# Fitting a nanobody to a CFEM domain, mutation by mutation

The target is a fungal CFEM domain-containing protein from leotiomyceta: MKFSTTMIAIAAAGLASAQLPNVPRCSINCFVSALTSDGCSQLLDFKCHCQKPELVTTITPCVEAACGYNDRVSVSNIVVAQCSSAGHPIDIPPVATKA

The starting binder is a nanobody of 126 residues: QVQLQESGGGLVMTGGSLRLSCAVSGRSGRPVYMAWFRQAPGKEREFVSGMRLSGDRTYSADSVKDRFTISRDKTKNTVYLQMNSLKPEDTAVYYCAALVIRPGDNSGWGVLTLYWGQGTQVTVSS

Here is the predicted structure of the unmutated complex.
């Protein structure tokens, strides 16, 4: 006669199951927007995301508005590497140099 | 550490309504997106509805978008799923998920981490 539901007693709740690579904080909303609105059913499934044109078309103007040059280069490199690792390499135009 | 606790599940008749709640607690990061997923017996876990917490933009699967509404209470760090016009096909375990921004390795950087709750059962009977 124990009311030991596994809900609260064992602190296994809230397990982290995946994460993005470390990214510039200025780009966080850009990633959230691109990853949550492109129709992929898994939030961090880059096999799906890298096949959607929304990944680049959403992130690029967003980071241009929110990030400086070095951070925009970092975001571009991160996305290219992530998609290459997922088996769906993509091309992103070079980040414009503005001085 | 982030913990997600779902509540509000139960048994309801076809055509009825339920409201699920997901409370976020105990953490060293800030949630930026919260969503509901569900898993029916013998099926894969599927997206139901989600919300960006910056600007409150919402998204829903086509199968539920006219019946389910996601919302939140900014003062309680809690997200809700209002489920109306329930059908037997909605029977599933419903999971809350959160994307949380945590400090990164460098100043000015961060990591998005996905966390899951334990789930709450919803059963819709004929």
């Amino acid at each position: 006669m124990k009311f030991s539901t596994t809900m609260i007693a064992i602190a296994a709740a809230g397990l982290a199951s995946a994460q993005l690579p470390n990214v510039p904080r200025c780009s966080i909303n850009c990633f959230v927007s691109a990853l949550t609105s492109d129709g992929c059913s898994q939030l961090l499934d880059f096999k799906c995301h890298c096949q959607k044109p929304e990944l680049v078309t959403t992130i690029t103007p967003c980071v241009e508005a929110a990030c400086g040059y070095n951070d925009r280069v970092s975001v571009s490199n991160i996305v290219v590497a992530q998609c290459s690792s997922a088996g769906h390499p993509i091309d992103i135009p070079p980040v414009a140099t503005k001085a | 550490q982030v913990q997600l606790q779902e509540s509000g599940g139960g048994l309801v008749m076809t055509g009825g309504s339920l409201r699920l709640s997901c409370a976020v607690s105990g953490r060293s990061g800030r949630p930026v997106y919260m969503a509901w997923f569900r898993q029916a017996p013998g099926k894969e876990r599927e997206f139901v509805s989600g919300m960006r917490l910056s600007g409150d933009r919402t998204y829903s699967a086509d199968s539920v978008k006219d019946r389910f509404t996601i919302s939140r209470d900014k003062t309680k760090n809690t997200v809700y799923l209002q489920m109306n016009s329930l059908k037997p096909e909605d029977t599933a375990v419903y999971y809350c998920a959160a994307l949380v921004i945590r400090p990164g390795d460098n100043s000015g950087w961060g990591v998005l981490t996905l966390y899951w709750g334990q789930g709450t059962q919803v059963t819709v009977s004929s």

The site includes an extended target strand from Ser17 to Pro24, a helical face carrying Arg25, Ile28, Val32 and Ser33, and a loop running from Thr36 to Leu43 and Leu44. The nanobody lays its long CDR3 loop along the strand, while CDR1, CDR2 and the framework meet the helix and loop. Numbering is sequential along each chain and follows no antibody scheme.

All structures and binding outcomes here are computed predictions, with none measured. Each candidate is compared with the parent sequence, meaning the best design so far.

## 1. R52F

This CDR2 mutation is predicted to impair binding severely. In the parent sequence, Arg52 lies against the target's Val32 and Ser33 and hydrogen-bonds to the serine. With phenylalanine, the model finds no reliable binding arrangement. A rigid ring that cannot make that hydrogen bond may fit this partly polar spot poorly.

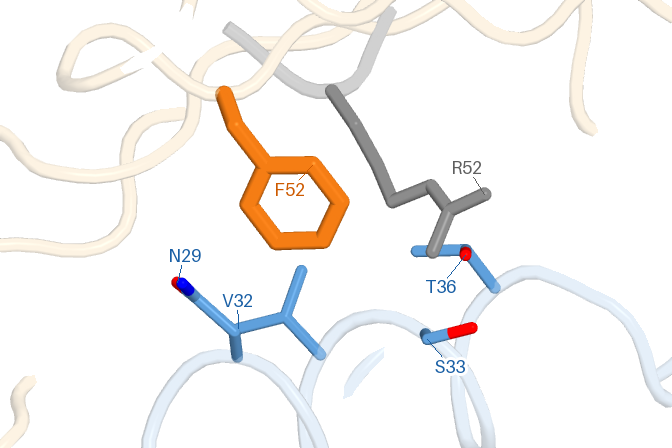
R52F near target Asn29, Val32, Ser33 and Thr36, with the old side chain in gray, the new one in orange and target residues in blue. Each close-up shows one of several predicted models, with close polar atoms joined by dashes; some don't hold up in repeat predictions, and the text doesn't count them.

## 2. L99A + D105P

With these two CDR3 mutations, computed binding goes down. Leu99 reaches the target's Leu44, whereas alanine holds no consistent contact, and Pro105 only grazes target Asn22, where aspartate rested. The binder's Phe37 also loses target Leu43. Poorer cover for the two target leucines is a plausible cause, though either mutation could be responsible.

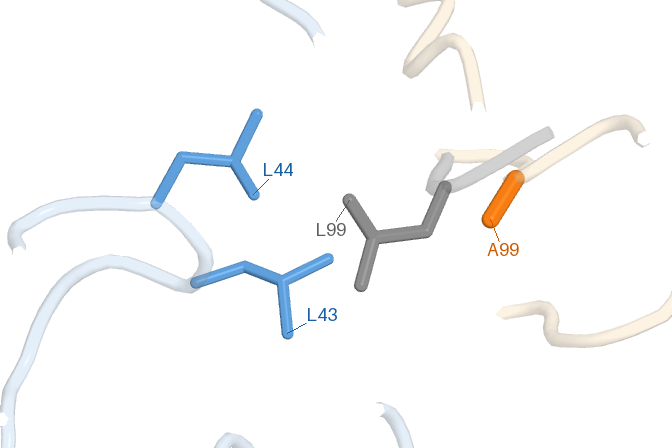
L99A beside target Leu43 and Leu44.

## 3. R30E

Reversing this CDR1 charge leaves predicted binding about the same. Arg30 sits near the target's Arg25, and glutamate turns that pair of like charges into a salt bridge. Exposed charges are screened by water, which may explain why the swap earns so little. The parent sequence keeps arginine.

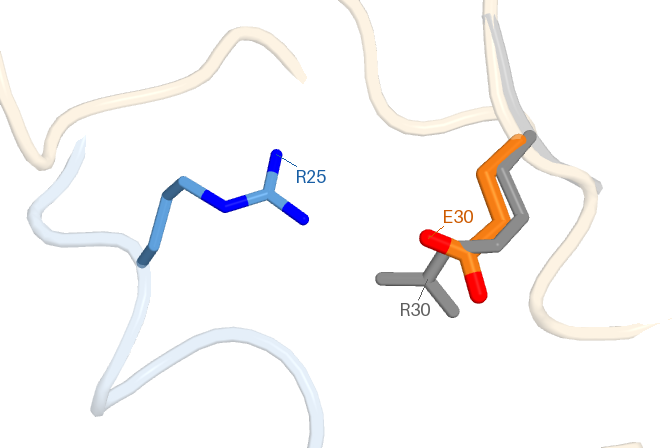
R30E and the target's Arg25.

## 4. R52W + L114I

This candidate is far less likely to bind, by the model. In the parent sequence, Arg52 meets the target helix, while CDR3's Leu114 pairs its backbone with target Ala18 and touches Leu43 and Leu44. The mutant has no dependable pose to inspect. Another aromatic at 52 is suspect after R52F, but the isoleucine's share is unknown.

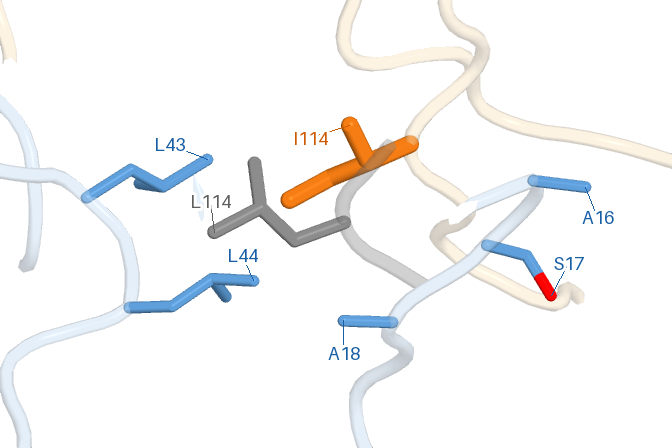
L114I among target Ala16, Ser17, Ala18, Leu43 and Leu44.

## 5. G108N

Computed binding holds steady with this CDR3 mutation. Asparagine keeps glycine's backbone hydrogen bond to target Arg25, and the binder's Ser107 and Trp109 gain hydrogen bonds to the same residue. There seems to be room for a side chain, but the added bonds bring no evident benefit, so glycine stays.

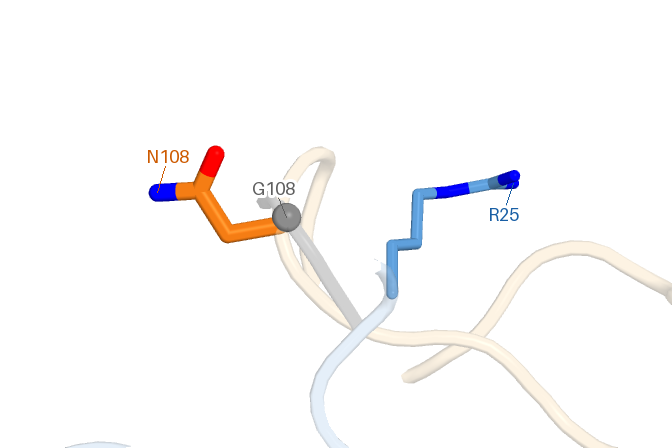
G108N next to target Arg25.

## 6. T113I

The result is neither a predicted gain nor a loss. Thr113, in CDR3, rests on target Gln19 and hydrogen-bonds to it, while isoleucine merely brushes Ala16, Ala18 and Gln19. That hydrogen bond appears dispensable, perhaps because backbone pairing on either side holds the loop in place. Threonine is retained.

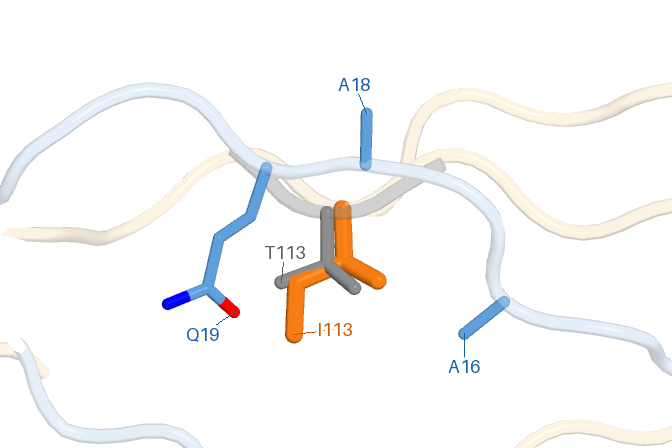
T113I with target Ala16, Ala18 and Gln19.

## 7. G104H + W109T

This CDR3 double mutant is predicted to bind more tightly, and it becomes the parent sequence. Threonine keeps tryptophan's contacts with target Asn22, Val23 and Pro24 but gives up Ser74 and Ile78. His104 only skims target Asn22 and Arg25.

The surrounding contacts shift too. The binder's Gly110 gains a backbone hydrogen bond with target Asn22, its Val32 meets target Ile28, and its Phe37 meets target Ser41, while its Val111 and Leu112 lose some packing. The loop may be settling differently along the strand, though neither mutation can be credited alone.

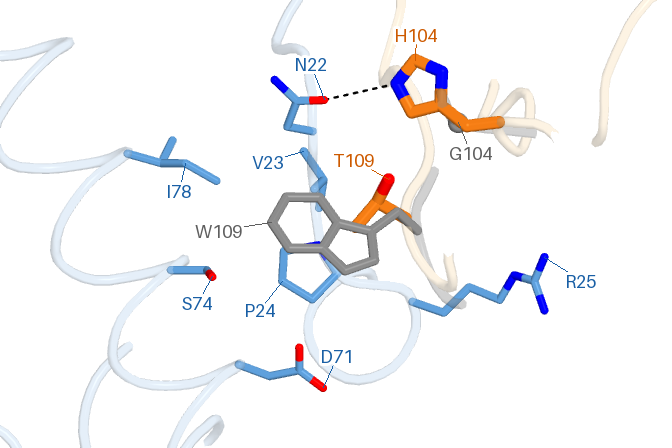
W109T and G104H with target Asn22, Val23, Pro24, Arg25, Asp71, Ser74 and Ile78.

## 8. P103F

Phenylalanine at this CDR3 position is predicted to improve binding and is carried forward. Proline hardly reaches the target's Arg25, but the ring lies against both Arg25 and Ile28. An aromatic face suits arginine's flat charged group and isoleucine's hydrocarbon, so the gain plausibly comes from covering this end of the helix.

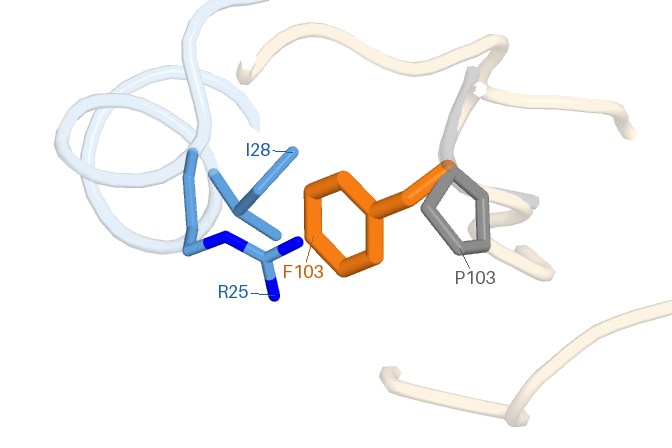
P103F beside target Arg25 and Ile28.

## 9. Y33K

Lysine in this CDR1 position brings a large predicted loss. Tyr33 spans the target's Val32, Thr36 and Leu43, linking helix and loop. Lysine keeps only the latter two, and the binder's Phe37 and Leu99 both lose Leu43. A flexible, charged chain is probably a poor substitute for a ring in this mostly nonpolar cluster.

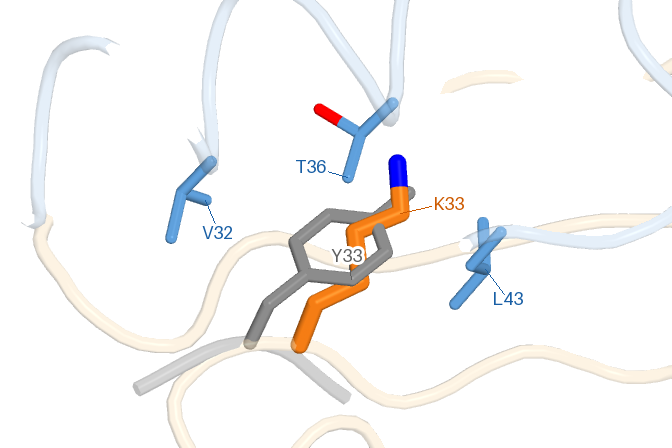
Y33K with target Val32, Thr36 and Leu43.

## 10. L114E

Computed binding goes up, and Glu114 joins the parent sequence. Like leucine, it pairs with target Ala18 and lies against Leu43 and Leu44. It also touches target Gln42 and adds hydrogen bonds to Ser17 and the backbones of both leucines. The framework's Arg45 gains a bond to the backbone of target Ser41, while Thr109 slips off target Pro24.

A patch with greasy side chains still has a polar backbone. Glutamate probably serves both, with a carbon stem for packing and a carboxylate to accept hydrogen bonds.

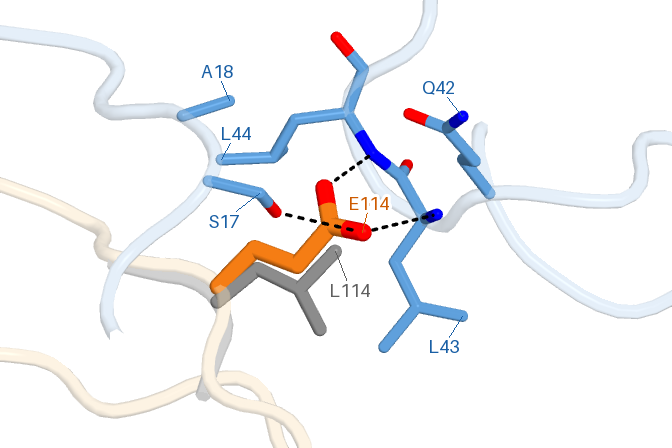
L114E among target Ser17, Ala18, Gln42, Leu43 and Leu44.

## 11. V32S + T109I

The candidate is predicted to bind more weakly. The binder's Val32, in CDR1, sits against the target's Ile28 and Val32, which serine scarcely reaches. Ile109 keeps target Asn22 and trades Val23 for Pro24, and the binder's Arg52 loses target Ser33. Reduced nonpolar contact with the helix is a reasonable explanation, although the mutations are not separated here.

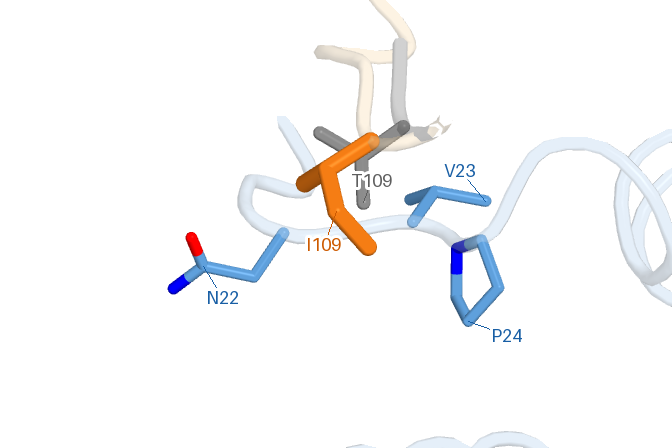
T109I alongside target Asn22, Val23 and Pro24.

## 12. E114F

Here computed binding drops sharply. Phenylalanine preserves the backbone pairing with target Ser17 and Ala18 and still contacts Gln42, Leu43 and Leu44. Gone are the hydrogen bonds to the two leucines' backbones, along with the binder's Arg45 bond to target Ser41. Those polar links likely matter, and the ring's bulk may add to the cost.

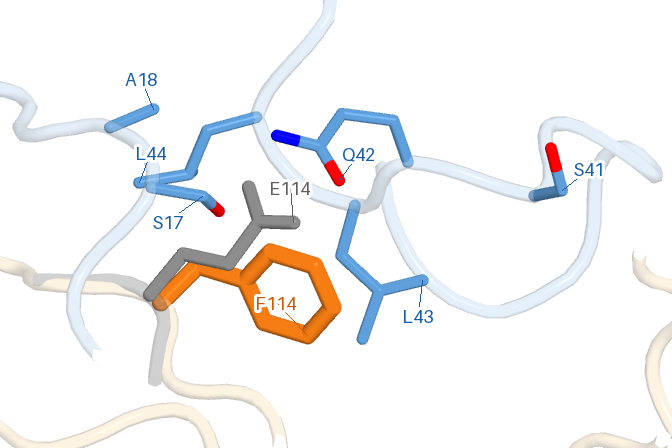
E114F with target Ser17, Ala18, Ser41, Gln42, Leu43 and Leu44.

## 13. Y59L + F103E

Together these make little difference to predicted binding, and neither is kept. CDR2's Tyr59 touches and hydrogen-bonds to target Thr36, whereas leucine meets Ser37. Glu103 still lies along target Arg25 and adds a salt bridge. Both changes may be harmless, or one may offset the other.

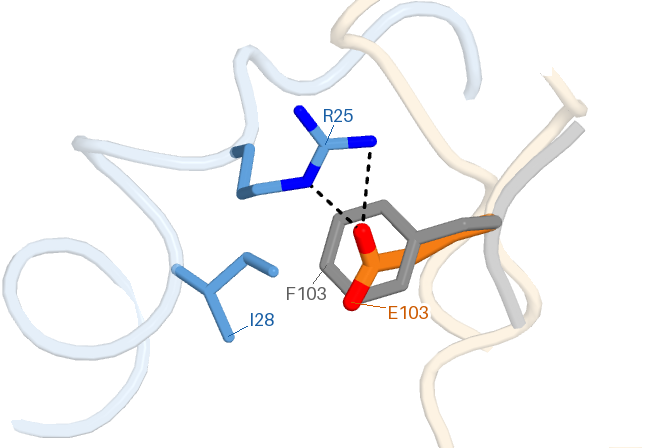
F103E near target Arg25 and Ile28.

## 14. A97L

Enlarging this residue at the base of CDR3 is predicted to impair binding. Leucine makes firm contact with target Leu43, which alanine only approaches, but the binder's Arg45 loses its hydrogen bond to target Ser41. The extra bulk may nudge the target loop away from a better fit.

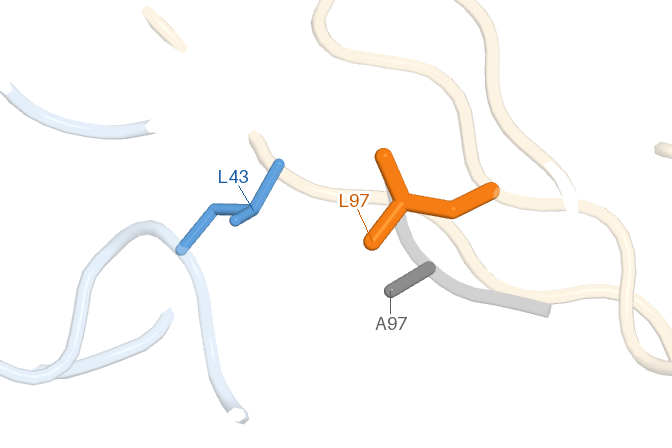
A97L beside target Leu43.

## 15. R52S + Y59R

By the model, this CDR2 pair is about as likely to bind as the parent sequence, which stays unchanged. Ser52 gives up arginine's contacts with target Val32 and Ser33. Arg59 bonds to the backbone of target Thr36, tyrosine's former partner, and rests on Ser37. Glu114 also loses a hydrogen bond to target Ser17.

Arginine at 52 is therefore replaceable, at least alongside Arg59. The earlier aromatic substitutions may have suffered more from their shape than from arginine's absence.

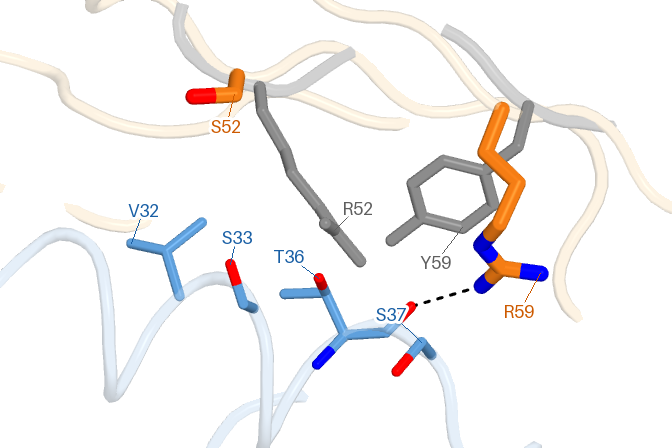
R52S and Y59R with target Val32, Ser33, Thr36 and Ser37.

## 16. Y33F + L112P

This combination is predicted to bind much more weakly. Phe33 keeps tyrosine's partners, and CDR3's Pro112 retains a backbone bond with target Leu20 while touching Leu20 and Val23. Elsewhere the framework gains contacts with the target loop, but binder Val32, Arg52 and Leu99 lose target Val32, Ser33 and Leu43, respectively.

The local contacts do not explain so large a loss. Proline may strain the paired strand, or the tyrosine hydroxyl may matter.

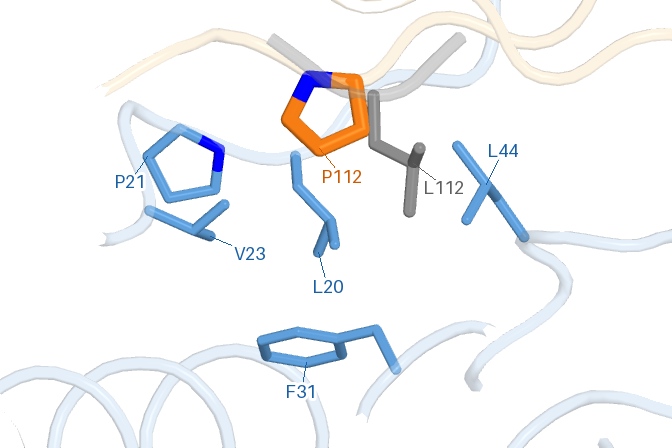
L112P among target Leu20, Pro21, Val23, Phe31 and Leu44.

## 17. L99D

Aspartate causes a steep predicted loss. Leu99 nestles against the target's Leu43 and Leu44, and the mutant yields no trustworthy complex. Burying a charge is costly without hydrogen-bond partners, and this short side chain presumably lacks those that Glu114 finds at the same leucines.

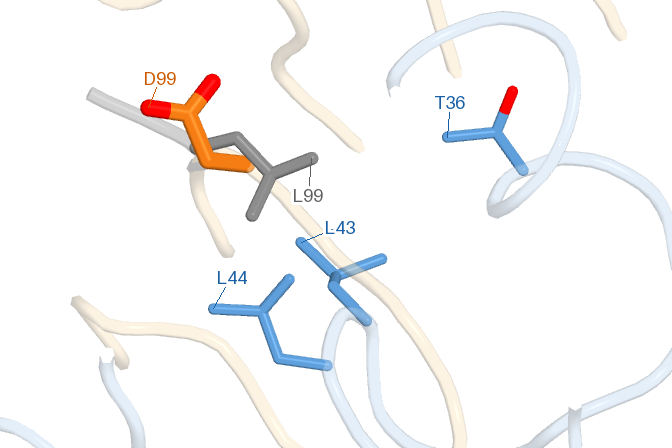
L99D laid onto the parent sequence's pose, with target Thr36, Leu43 and Leu44.

## 18. T109L

Predicted binding is essentially unchanged, so threonine remains. Leucine keeps target Asn22 and exchanges Val23 for Pro24, just as isoleucine does. This tolerance suggests, without proving it, that V32S is the costlier mutation in candidate 11.

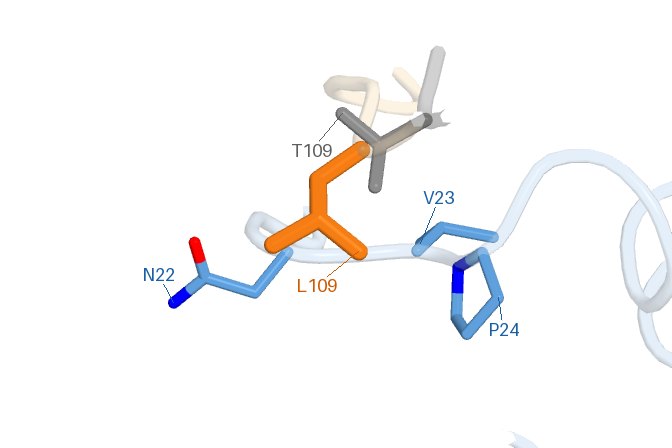
T109L alongside target Asn22, Val23 and Pro24.

## The resulting design

The best design overall carries P103F + G104H + W109T + L114E. It has a confidently modeled interface and is predicted to bind far more tightly than the starting nanobody.

Its sequence is: QVQLQESGGGLVMTGGSLRLSCAVSGRSGRPVYMAWFRQAPGKEREFVSGMRLSGDRTYSADSVKDRFTISRDKTKNTVYLQMNSLKPEDTAVYYCAALVIRFHDNSGTGVLTEYWGQGTQVTVSS

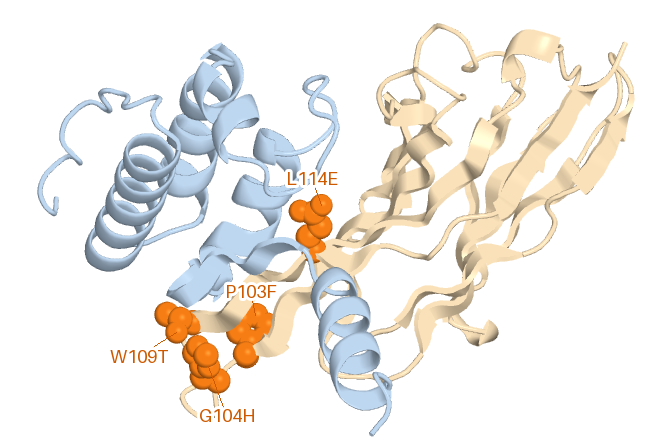
The whole final complex, with the target in pale blue, the binder in pale orange and side chains that differ from the start as orange spheres.

## What this target wants from a binder

The predictions favor a CDR3 that pairs backbone to backbone with the target from Ser17 to Arg25, through binder positions 108, 110, 112 and 114. Side chains at 108, 109 and 113 allow some variation, while proline at 112 is suspect.

Around the target's Leu43 and Leu44, they favor an aromatic at binder position 33, leucine at 99 and a small residue at 97, supported by the framework's Phe37 and Arg45. Glutamate does best among the residues tried at 114, where it can bond to the target loop's backbone. Along the target helix, nonpolar contact from binder Val32, Ile101 and Phe103 completes the interface.

The modeled losses argue against aromatics at 52, phenylalanine at 114, extra bulk at 97, and charges at 33 or 99. An added salt bridge to target Arg25 shows no clear benefit. On this surface, a new charge seems to pay when it preserves packing and also finds well-placed hydrogen-bond partners.